Mutating a helical minibinder against a bacterial 2Fe-2S ferredoxin

The target was a 2Fe-2S ferredoxin from a candidate bacterial phylum, possibly a single domain of the protein. Its site consisted mostly of loops, with some strand and a short helix, and mixed hydrophobic side chains with acidic ones.

Target sequence: MGQEDEAVWTRVCRADEVPANGMKAFAVGGTSVLIVHTGAEFVAFQAMCPHEAIPLEQGIHDGCLLTCLEHTWQFDLKTGAPVGEAEEGLTGYRLREEGGAIYVALE

Starting 72-residue binder: SFEALMEAMRRRLIALVMLGYNRQAIRDARRVLREMKRLEPKTERNLERIERLGRLINRYERKVRRKERAAQ

The two are predicted to dock like this:
């Protein structure tokens, strides 16, 4: 964890449970978190599409954009910002990888 | 069924992004889209999905063409 970090870090999964270019949702402390391996890093977001309650893990991503296939809303994987036809972005969570495990700050 | 075609489309789009945005994968995705357009009866939900998937495939095809130009 970082020196300036006073957040509560919750363990989500082993890093190897989300292979490169994959993504998977995990139940964590009463909520659900999407862990995405962009090919370069791990990022964490809300698990459900903000347009409708569709699991984002059922979509696709190319390392840069996450696409929900129900209405083809797209989201920037660096920021969660909406792209193209999407009208809302994704809530993101701070993420740290330590000791082969992934942790998020759910706040 | 339409949901079976959605899963087939998902597999085509996964192949497209995983294989680096090639023309064959675009053609494969468009073939599934044509099957979706032919399947009756259509709900308003499925008509909207078809329209949006068509626009998504067009966005991916533009990426394929940009990639091809950069390789030349």
């Amino acid at each position: 964890m970082g020196q300036e970090d006073e957040a509560v870090w919750t363990r989500v999964c082993r890093a190897d449970e989300v292979p490169a270019n994959g993504m998977k949702a995990f139940a964590v402390g009463g909520t659900s978190v999407l862990i995405v391996h962009t090919g370069a890093e791990f990022v964490a977001f809300q698990a459900m599409c903000p347009h409708e309650a569709i699991p984002l893990e059922q979509g696709i991503h190319d390392g840069c954009l996450l696409t929900c296939l129900e209405h083809t809303w797209q989201f920037d994987l660096k920021t969660g910002a909406p792209v193209g036809e999407a009208e809302e972005g994704l809530t993101g969570y701070r993420l740290r990888e330590e000791g082969g495990a992934i942790y998020v700050a759910l706040e | 069924s339409f949901e079976a075609l959605m899963e087939a489309m998902r597999r085509r789009l996964i192949a497209l992004v995983m294989l680096g945005y090639n023309r064959q994968a675009i053609r494969d995705a468009r073939r599934v889209l044509r099957e979706m357009k032919r399947l009756e009866p259509k709900t308003e939900r499925n008509l909207e999905r078809i329209e949006r998937l068509g626009r998504l495939i067009n966005r991916y095809e533009r990426k394929v063409r940009r990639k091809e130009r950069a390789a030349q």

All structures and binding outcomes here were computed, with no measured affinities behind them. A script chose the mutations, and each variant was compared with the parent sequence, meaning the best design up to that point. The binder's helix 1 lay along the target's Gln58 to Asp62, while helix 3 faced the target's Thr67 to Thr72 and Glu85.

The first variant combined R49K and R52Q in helix 3. Arg49 had packed against the target's Glu70 and formed a salt bridge with it. Arg52 had rested on the target's His71 and Thr72, hydrogen bonded to the His71 backbone and paired with Glu85. Predicted affinity fell. Lys49 preserved the Glu70 contacts, but Gln52 kept only the packing, and the binder's Glu48 left His71. The shorter, neutral side chain at 52 was a plausible cause, though the mutations were not separated.

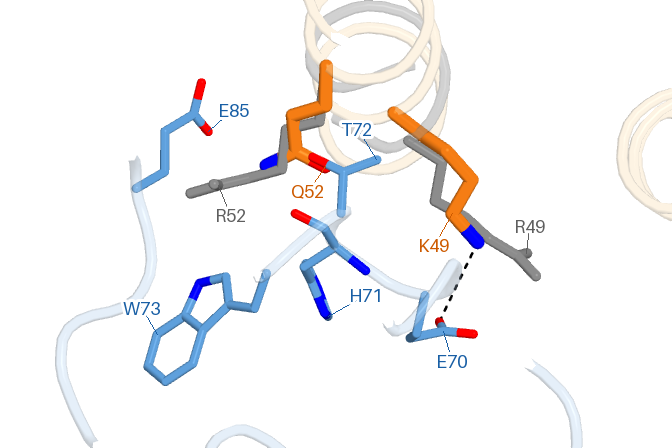
R49K and R52Q near the target's Glu70, His71, Thr72 and Glu85, with old side chains in gray, new ones in orange and target residues in blue. Here and below, any dashes link polar atoms that lie close in one sampled model; the description keeps to bonds found in a majority of the models.

R45Q replaced another helix 3 arginine that formed a salt bridge with the target's Glu70. This variant was predicted to bind more weakly. Gln45 still hydrogen bonded to Glu70, but the binder's Glu48 lost its packing on His71, and Arg52 lost its bonds to His71 and Glu85. A neutral amide probably held this acidic loop less well than a positive charge did.

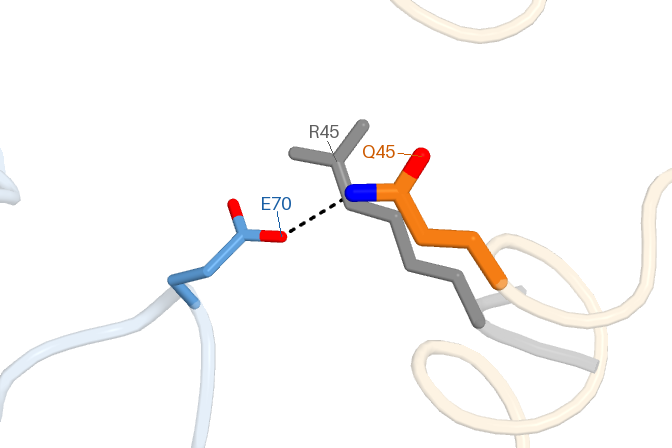
R45Q beside the target's Glu70.

In helix 1, L13Y changed a leucine that packed against the target's Ile60. Predicted affinity dropped sharply, and the binder could no longer be placed on the target with confidence. Without a reliable structure, I could only infer that the larger, more polar tyrosine did not fit the space next to Ile60.

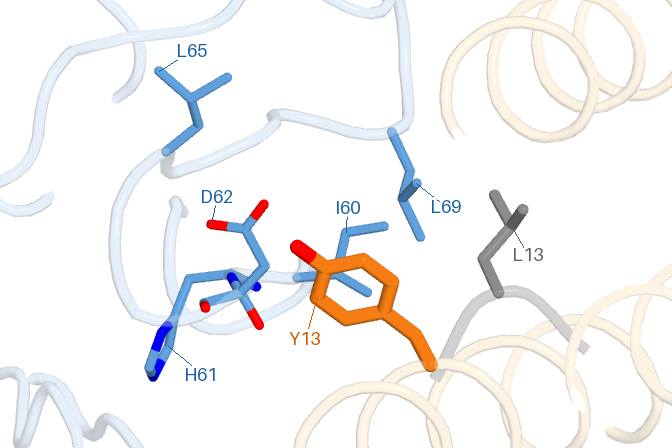
L13Y with the target's Ile60, His61, Asp62, Leu65 and Leu69.

R49H altered Arg49 alone, with its packing and salt bridge on the target's Glu70. The result was inferior by the score. His49 packed on Glu70 and hydrogen bonded to the backbone of Leu69 and Glu70, but the salt bridge was gone, as were the same Glu48 and Arg52 contacts lost with R45Q. Backbone bonds from a mostly neutral histidine apparently did not make up for the charge.

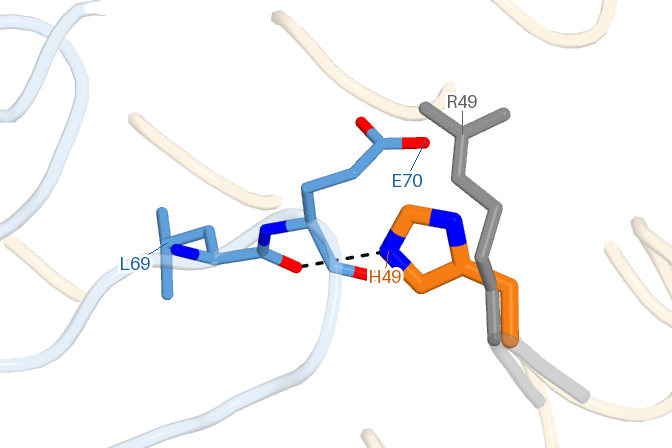
R49H next to the target's Leu69 and Glu70.

Next came R12A, at a helix 1 position with no consistent target contact. It was predicted to boost binding and became the parent sequence. Ala12 stayed clear of the target too, while the binder's Arg10 stopped packing on Gln58 and its Lys63 lost a salt bridge to Asp62. The contacts did not explain the gain. Alanine suits helices, and removing a charge from an arginine-rich stretch may have steadied this one.

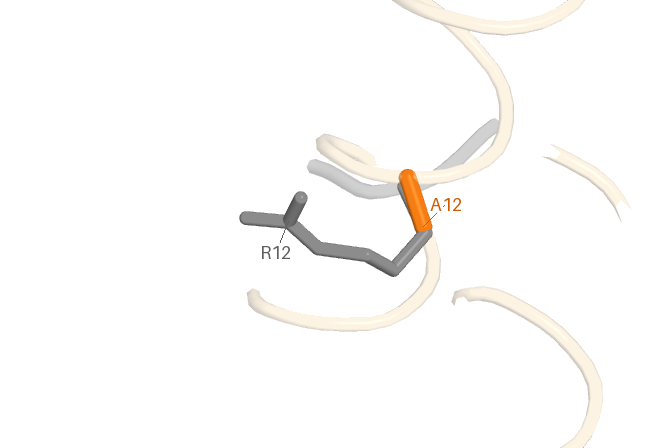
R12A, with no target residue near enough to be drawn.

Y21N and Y60S exchanged two binder tyrosines together. Tyr21, in a loop, had hydrogen bonded to the target's Asp62, and Tyr60 in helix 3 had grazed the target's Ile60, Thr67 and Gln74. The variant was far inferior by the score, and no trustworthy bound arrangement emerged. Losing both rings may have undermined the interface or the binder's own fold, but neither mutation could be singled out.

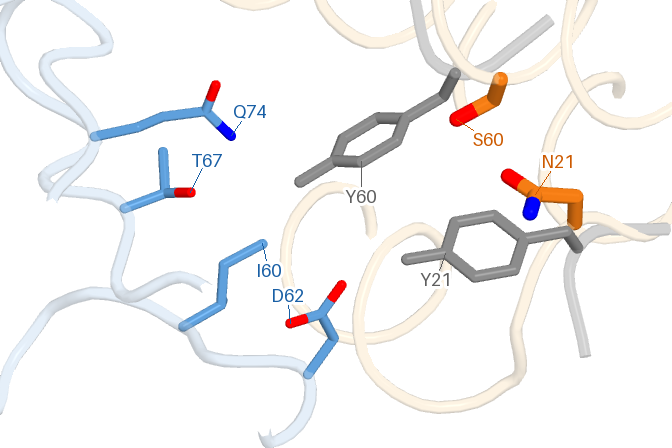
Y21N and Y60S laid onto the earlier design's pose, with the target's Ile60, Asp62, Thr67 and Gln74.

I14Q put an amide in helix 1 where isoleucine had packed on the target's Ile60. Predicted affinity held about level, so the parent sequence was retained. Gln14 also packed on Ile60, although the binder's Arg10 lost hydrogen bonds to the backbone of Gln58 and Gly59. Glutamine's methylene groups probably supplied enough nonpolar surface.

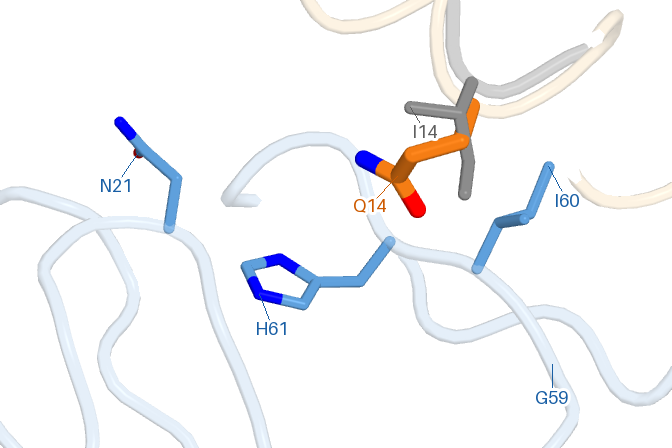
I14Q among the target's Asn21, Gly59, Ile60 and His61.

The following variant paired L19G with R59M. Leu19 in helix 1 had no persistent target contact, whereas Arg59 in helix 3 formed a salt bridge with the target's Glu85. Predicted affinity rose, and both mutations were carried forward. Gly19 made no regular contact, Met59 only brushed the target's Gln74, and the binder's Lys63 regained its salt bridge with Asp62. That recovery may have helped, but the credit could not be divided between the mutations. The Arg59 salt bridge was evidently dispensable in this setting.

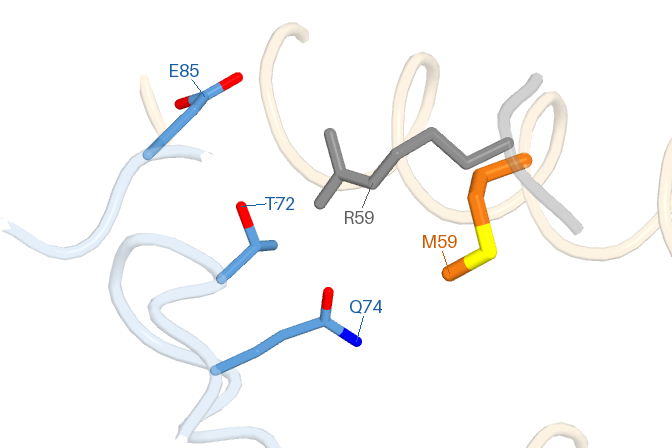
R59M with the target's Thr72, Gln74 and Glu85.

R10S was then combined with Y21N. In this parent sequence, Arg10 of helix 1 lay against the target's Gln58 and Leu69, and Tyr21 hydrogen bonded to Asp62. The pair was predicted to diminish binding greatly. Ser10 only skimmed the target's Gln58, Gly59, Ile60 and Leu69, and the binder's Asn21 found no lasting partner. Both replacements seemed too short for their predecessors' contacts, and either could have driven the loss.

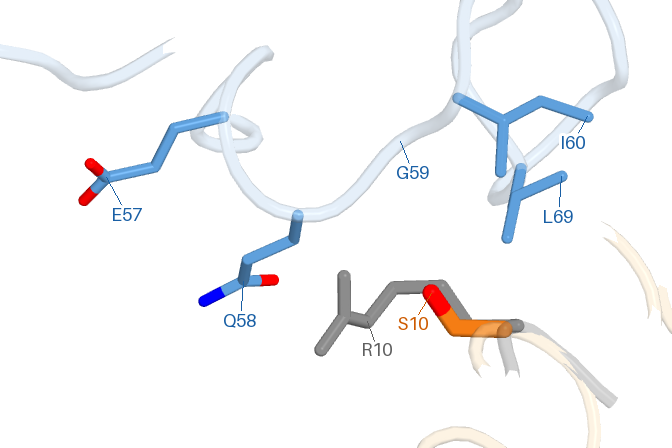
R10S near the target's Gln58, Gly59, Ile60 and Leu69.

I14Q came up again on the updated parent sequence, where Ile14 still packed on the target's Ile60. Once more the score was essentially unchanged, and isoleucine stayed. Gln14 kept the packing and this time added a hydrogen bond to the target's His61 backbone. The new bond may simply have offset the cost of taking an amide out of water.

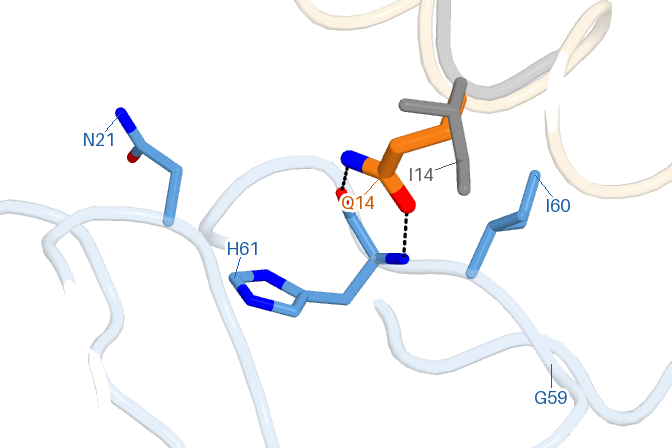
I14Q with the target's Asn21, Gly59, Ile60 and His61.

V17I added a carbon to a helix 1 side chain that packed against the target's Asp62. The variant was predicted to bind more tightly and took over as the parent sequence. Ile17 packed on the same aspartate, while the binder's Tyr21 and Lys63 both lost their polar bonds to it. A fuller fit was the likeliest explanation, and it suggested that those bonds were not essential.

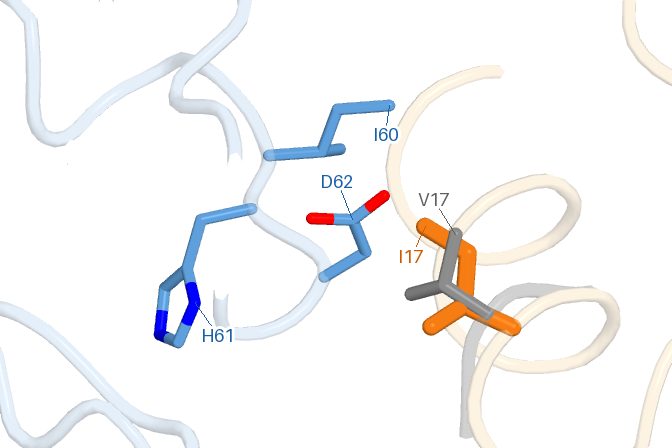
V17I beside the target's Ile60, His61 and Asp62.

R55K swapped a helix 3 arginine that by now only lightly touched the target's Glu85, having formed a salt bridge with it at the start. Predicted affinity hardly moved, and the mutation was not kept. Lys55 made no consistent contact, so there had probably been little to lose.

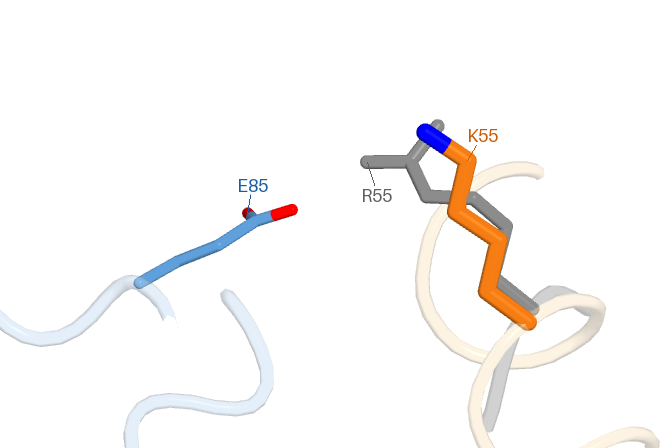
R55K and the target's Glu85.

R52D and Y60H arrived together in helix 3. Arg52 had packed on the target's His71 and paired with Glu85, and Tyr60 had packed on Ile60. Predicted affinity fell steeply. Asp52 lay against His71 and Thr72 without a salt bridge, and His60 had no steady hold on the target. A negative charge near Glu70 and Glu85 was probably unwelcome, though lost cover over Ile60 could also have accounted for the result.

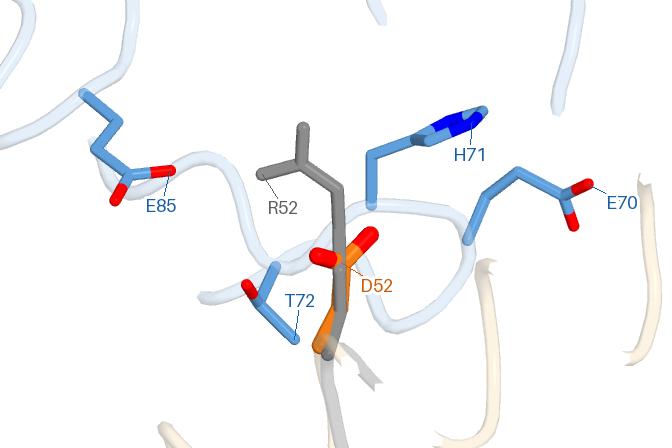
R52D among the target's Glu70, His71, Thr72 and Glu85.

E48G removed a helix 3 side chain that rested on the target's His71. The variant scored about the same as the parent sequence, which stayed in place. Gly48 had no regular contact, and the binder's Arg52 traded its Glu85 salt bridge for a hydrogen bond to the Glu70 backbone. Neither lost contact appeared indispensable, perhaps because the new bond compensated.

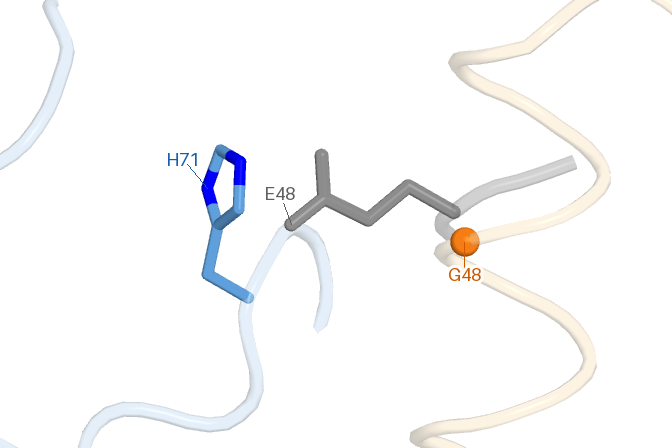
E48G next to the target's His71.

R10H changed Arg10 by itself, at a stage when it packed on the target's Gln58 and Leu69 and hydrogen bonded to the Gly59 backbone. Binding was predicted to be much weaker. His10 kept the hydrogen bond and packed on Gly59 and Leu69, but no longer on Gln58. Elsewhere in the binder, Met6 left Leu69 and Ile17 gained contact with Ile60. With so much retained, the size of the loss suggested that arginine's length or charge mattered.

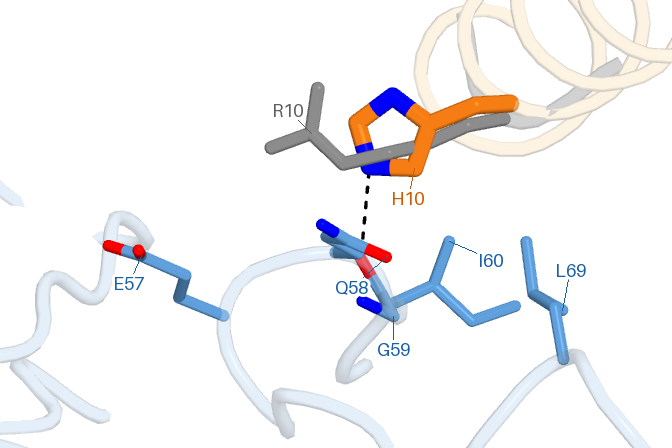
R10H with the target's Gln58, Gly59, Ile60 and Leu69.

R55T placed a small, neutral residue where Arg55 grazed the target's Glu85. It left predicted binding about where it was and was not adopted. Like lysine, Thr55 had no stable target contact, which implied that this position needed neither reach nor charge.

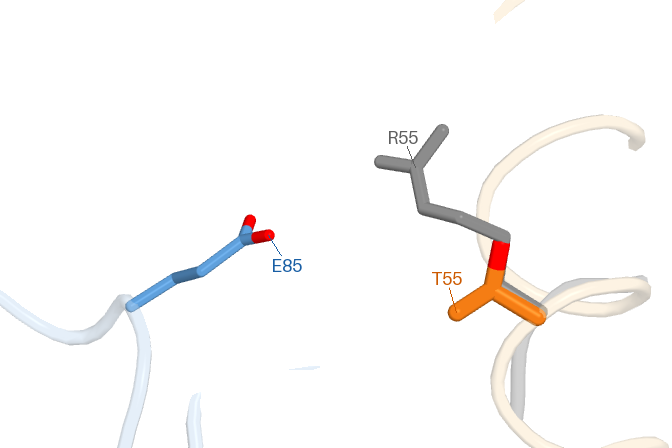
R55T and the target's Glu85.

R10M was tested with E48R. Arg10 had packed on the target's Gln58 and Leu69 and bonded to the Gly59 backbone, and Glu48 had packed on His71. By the score, this variant was markedly inferior. Met10 preserved the packing but could not donate the hydrogen bond. Arg48 made no sustained contact, and the binder's Arg52 lost its salt bridge to Glu85. The result fitted a need for arginine at 10, although a new positive charge among the helix 3 arginines could have contributed.

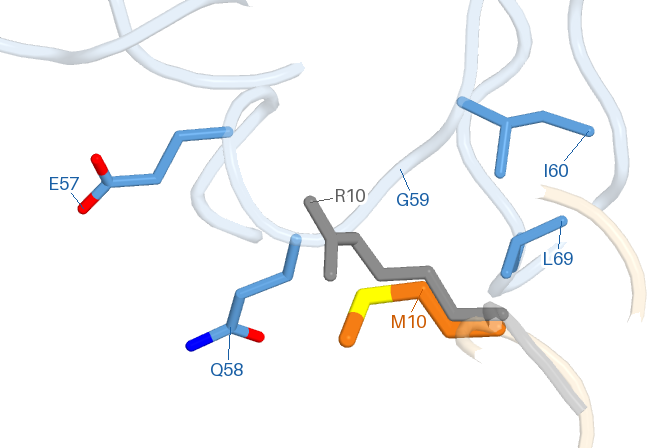
R10M near the target's Gln58, Gly59, Ile60 and Leu69.

The best design overall carried R12A, V17I, L19G and R59M. It was far superior to the starting binder by the score, and its interface was modelled with confidence.

Final sequence: SFEALMEAMRRALIALIMGGYNRQAIRDARRVLREMKRLEPKTERNLERIERLGRLINMYERKVRRKERAAQ

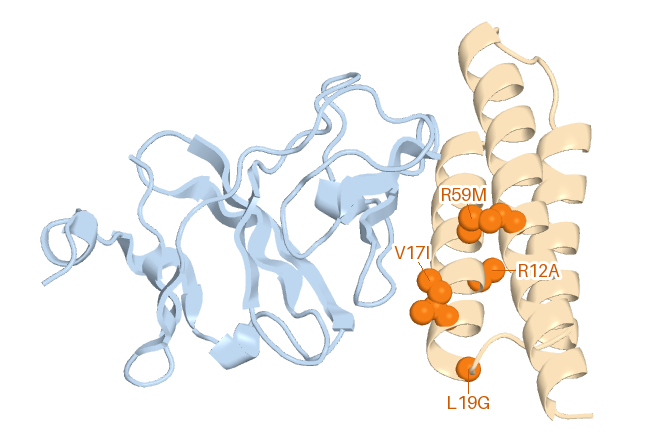
The final complex, with the target in pale blue, the binder in pale orange and side chains that differ from the start as orange spheres.

For this target, the predictions favored nonpolar packing around Ile60 and Leu69, with positive charge facing Glu70. On binder helix 1, that meant Arg10 along the target's Gln58, Gly59 and Leu69, leucine rather than tyrosine at 13, and isoleucine rather than valine at 17. Position 14 accepted isoleucine or glutamine against Ile60. On helix 3, the predictions favored Arg45 and Arg49 pairing with Glu70. Arg52 over His71, Tyr60 against Ile60 and Tyr21 in the loop also looked worth keeping, though they were only ever changed alongside other mutations. The binder's Met6 and Leu53 covered the target's Leu69, Met18 met Asn21, and Leu56 covered Thr67 and Thr72, but these were never varied.

Binder positions 48 and 55 tolerated smaller residues, alanine was preferred at 12, and Gly19 and Met59 were favored as a pair. The predictions argued against replacing Arg10, adding bulk at 13 or neutralizing the charges facing Glu70, and less certainly against an acid at 52. Individual polar bonds to the target's Asp62 and Glu85 could be given up without a predicted penalty.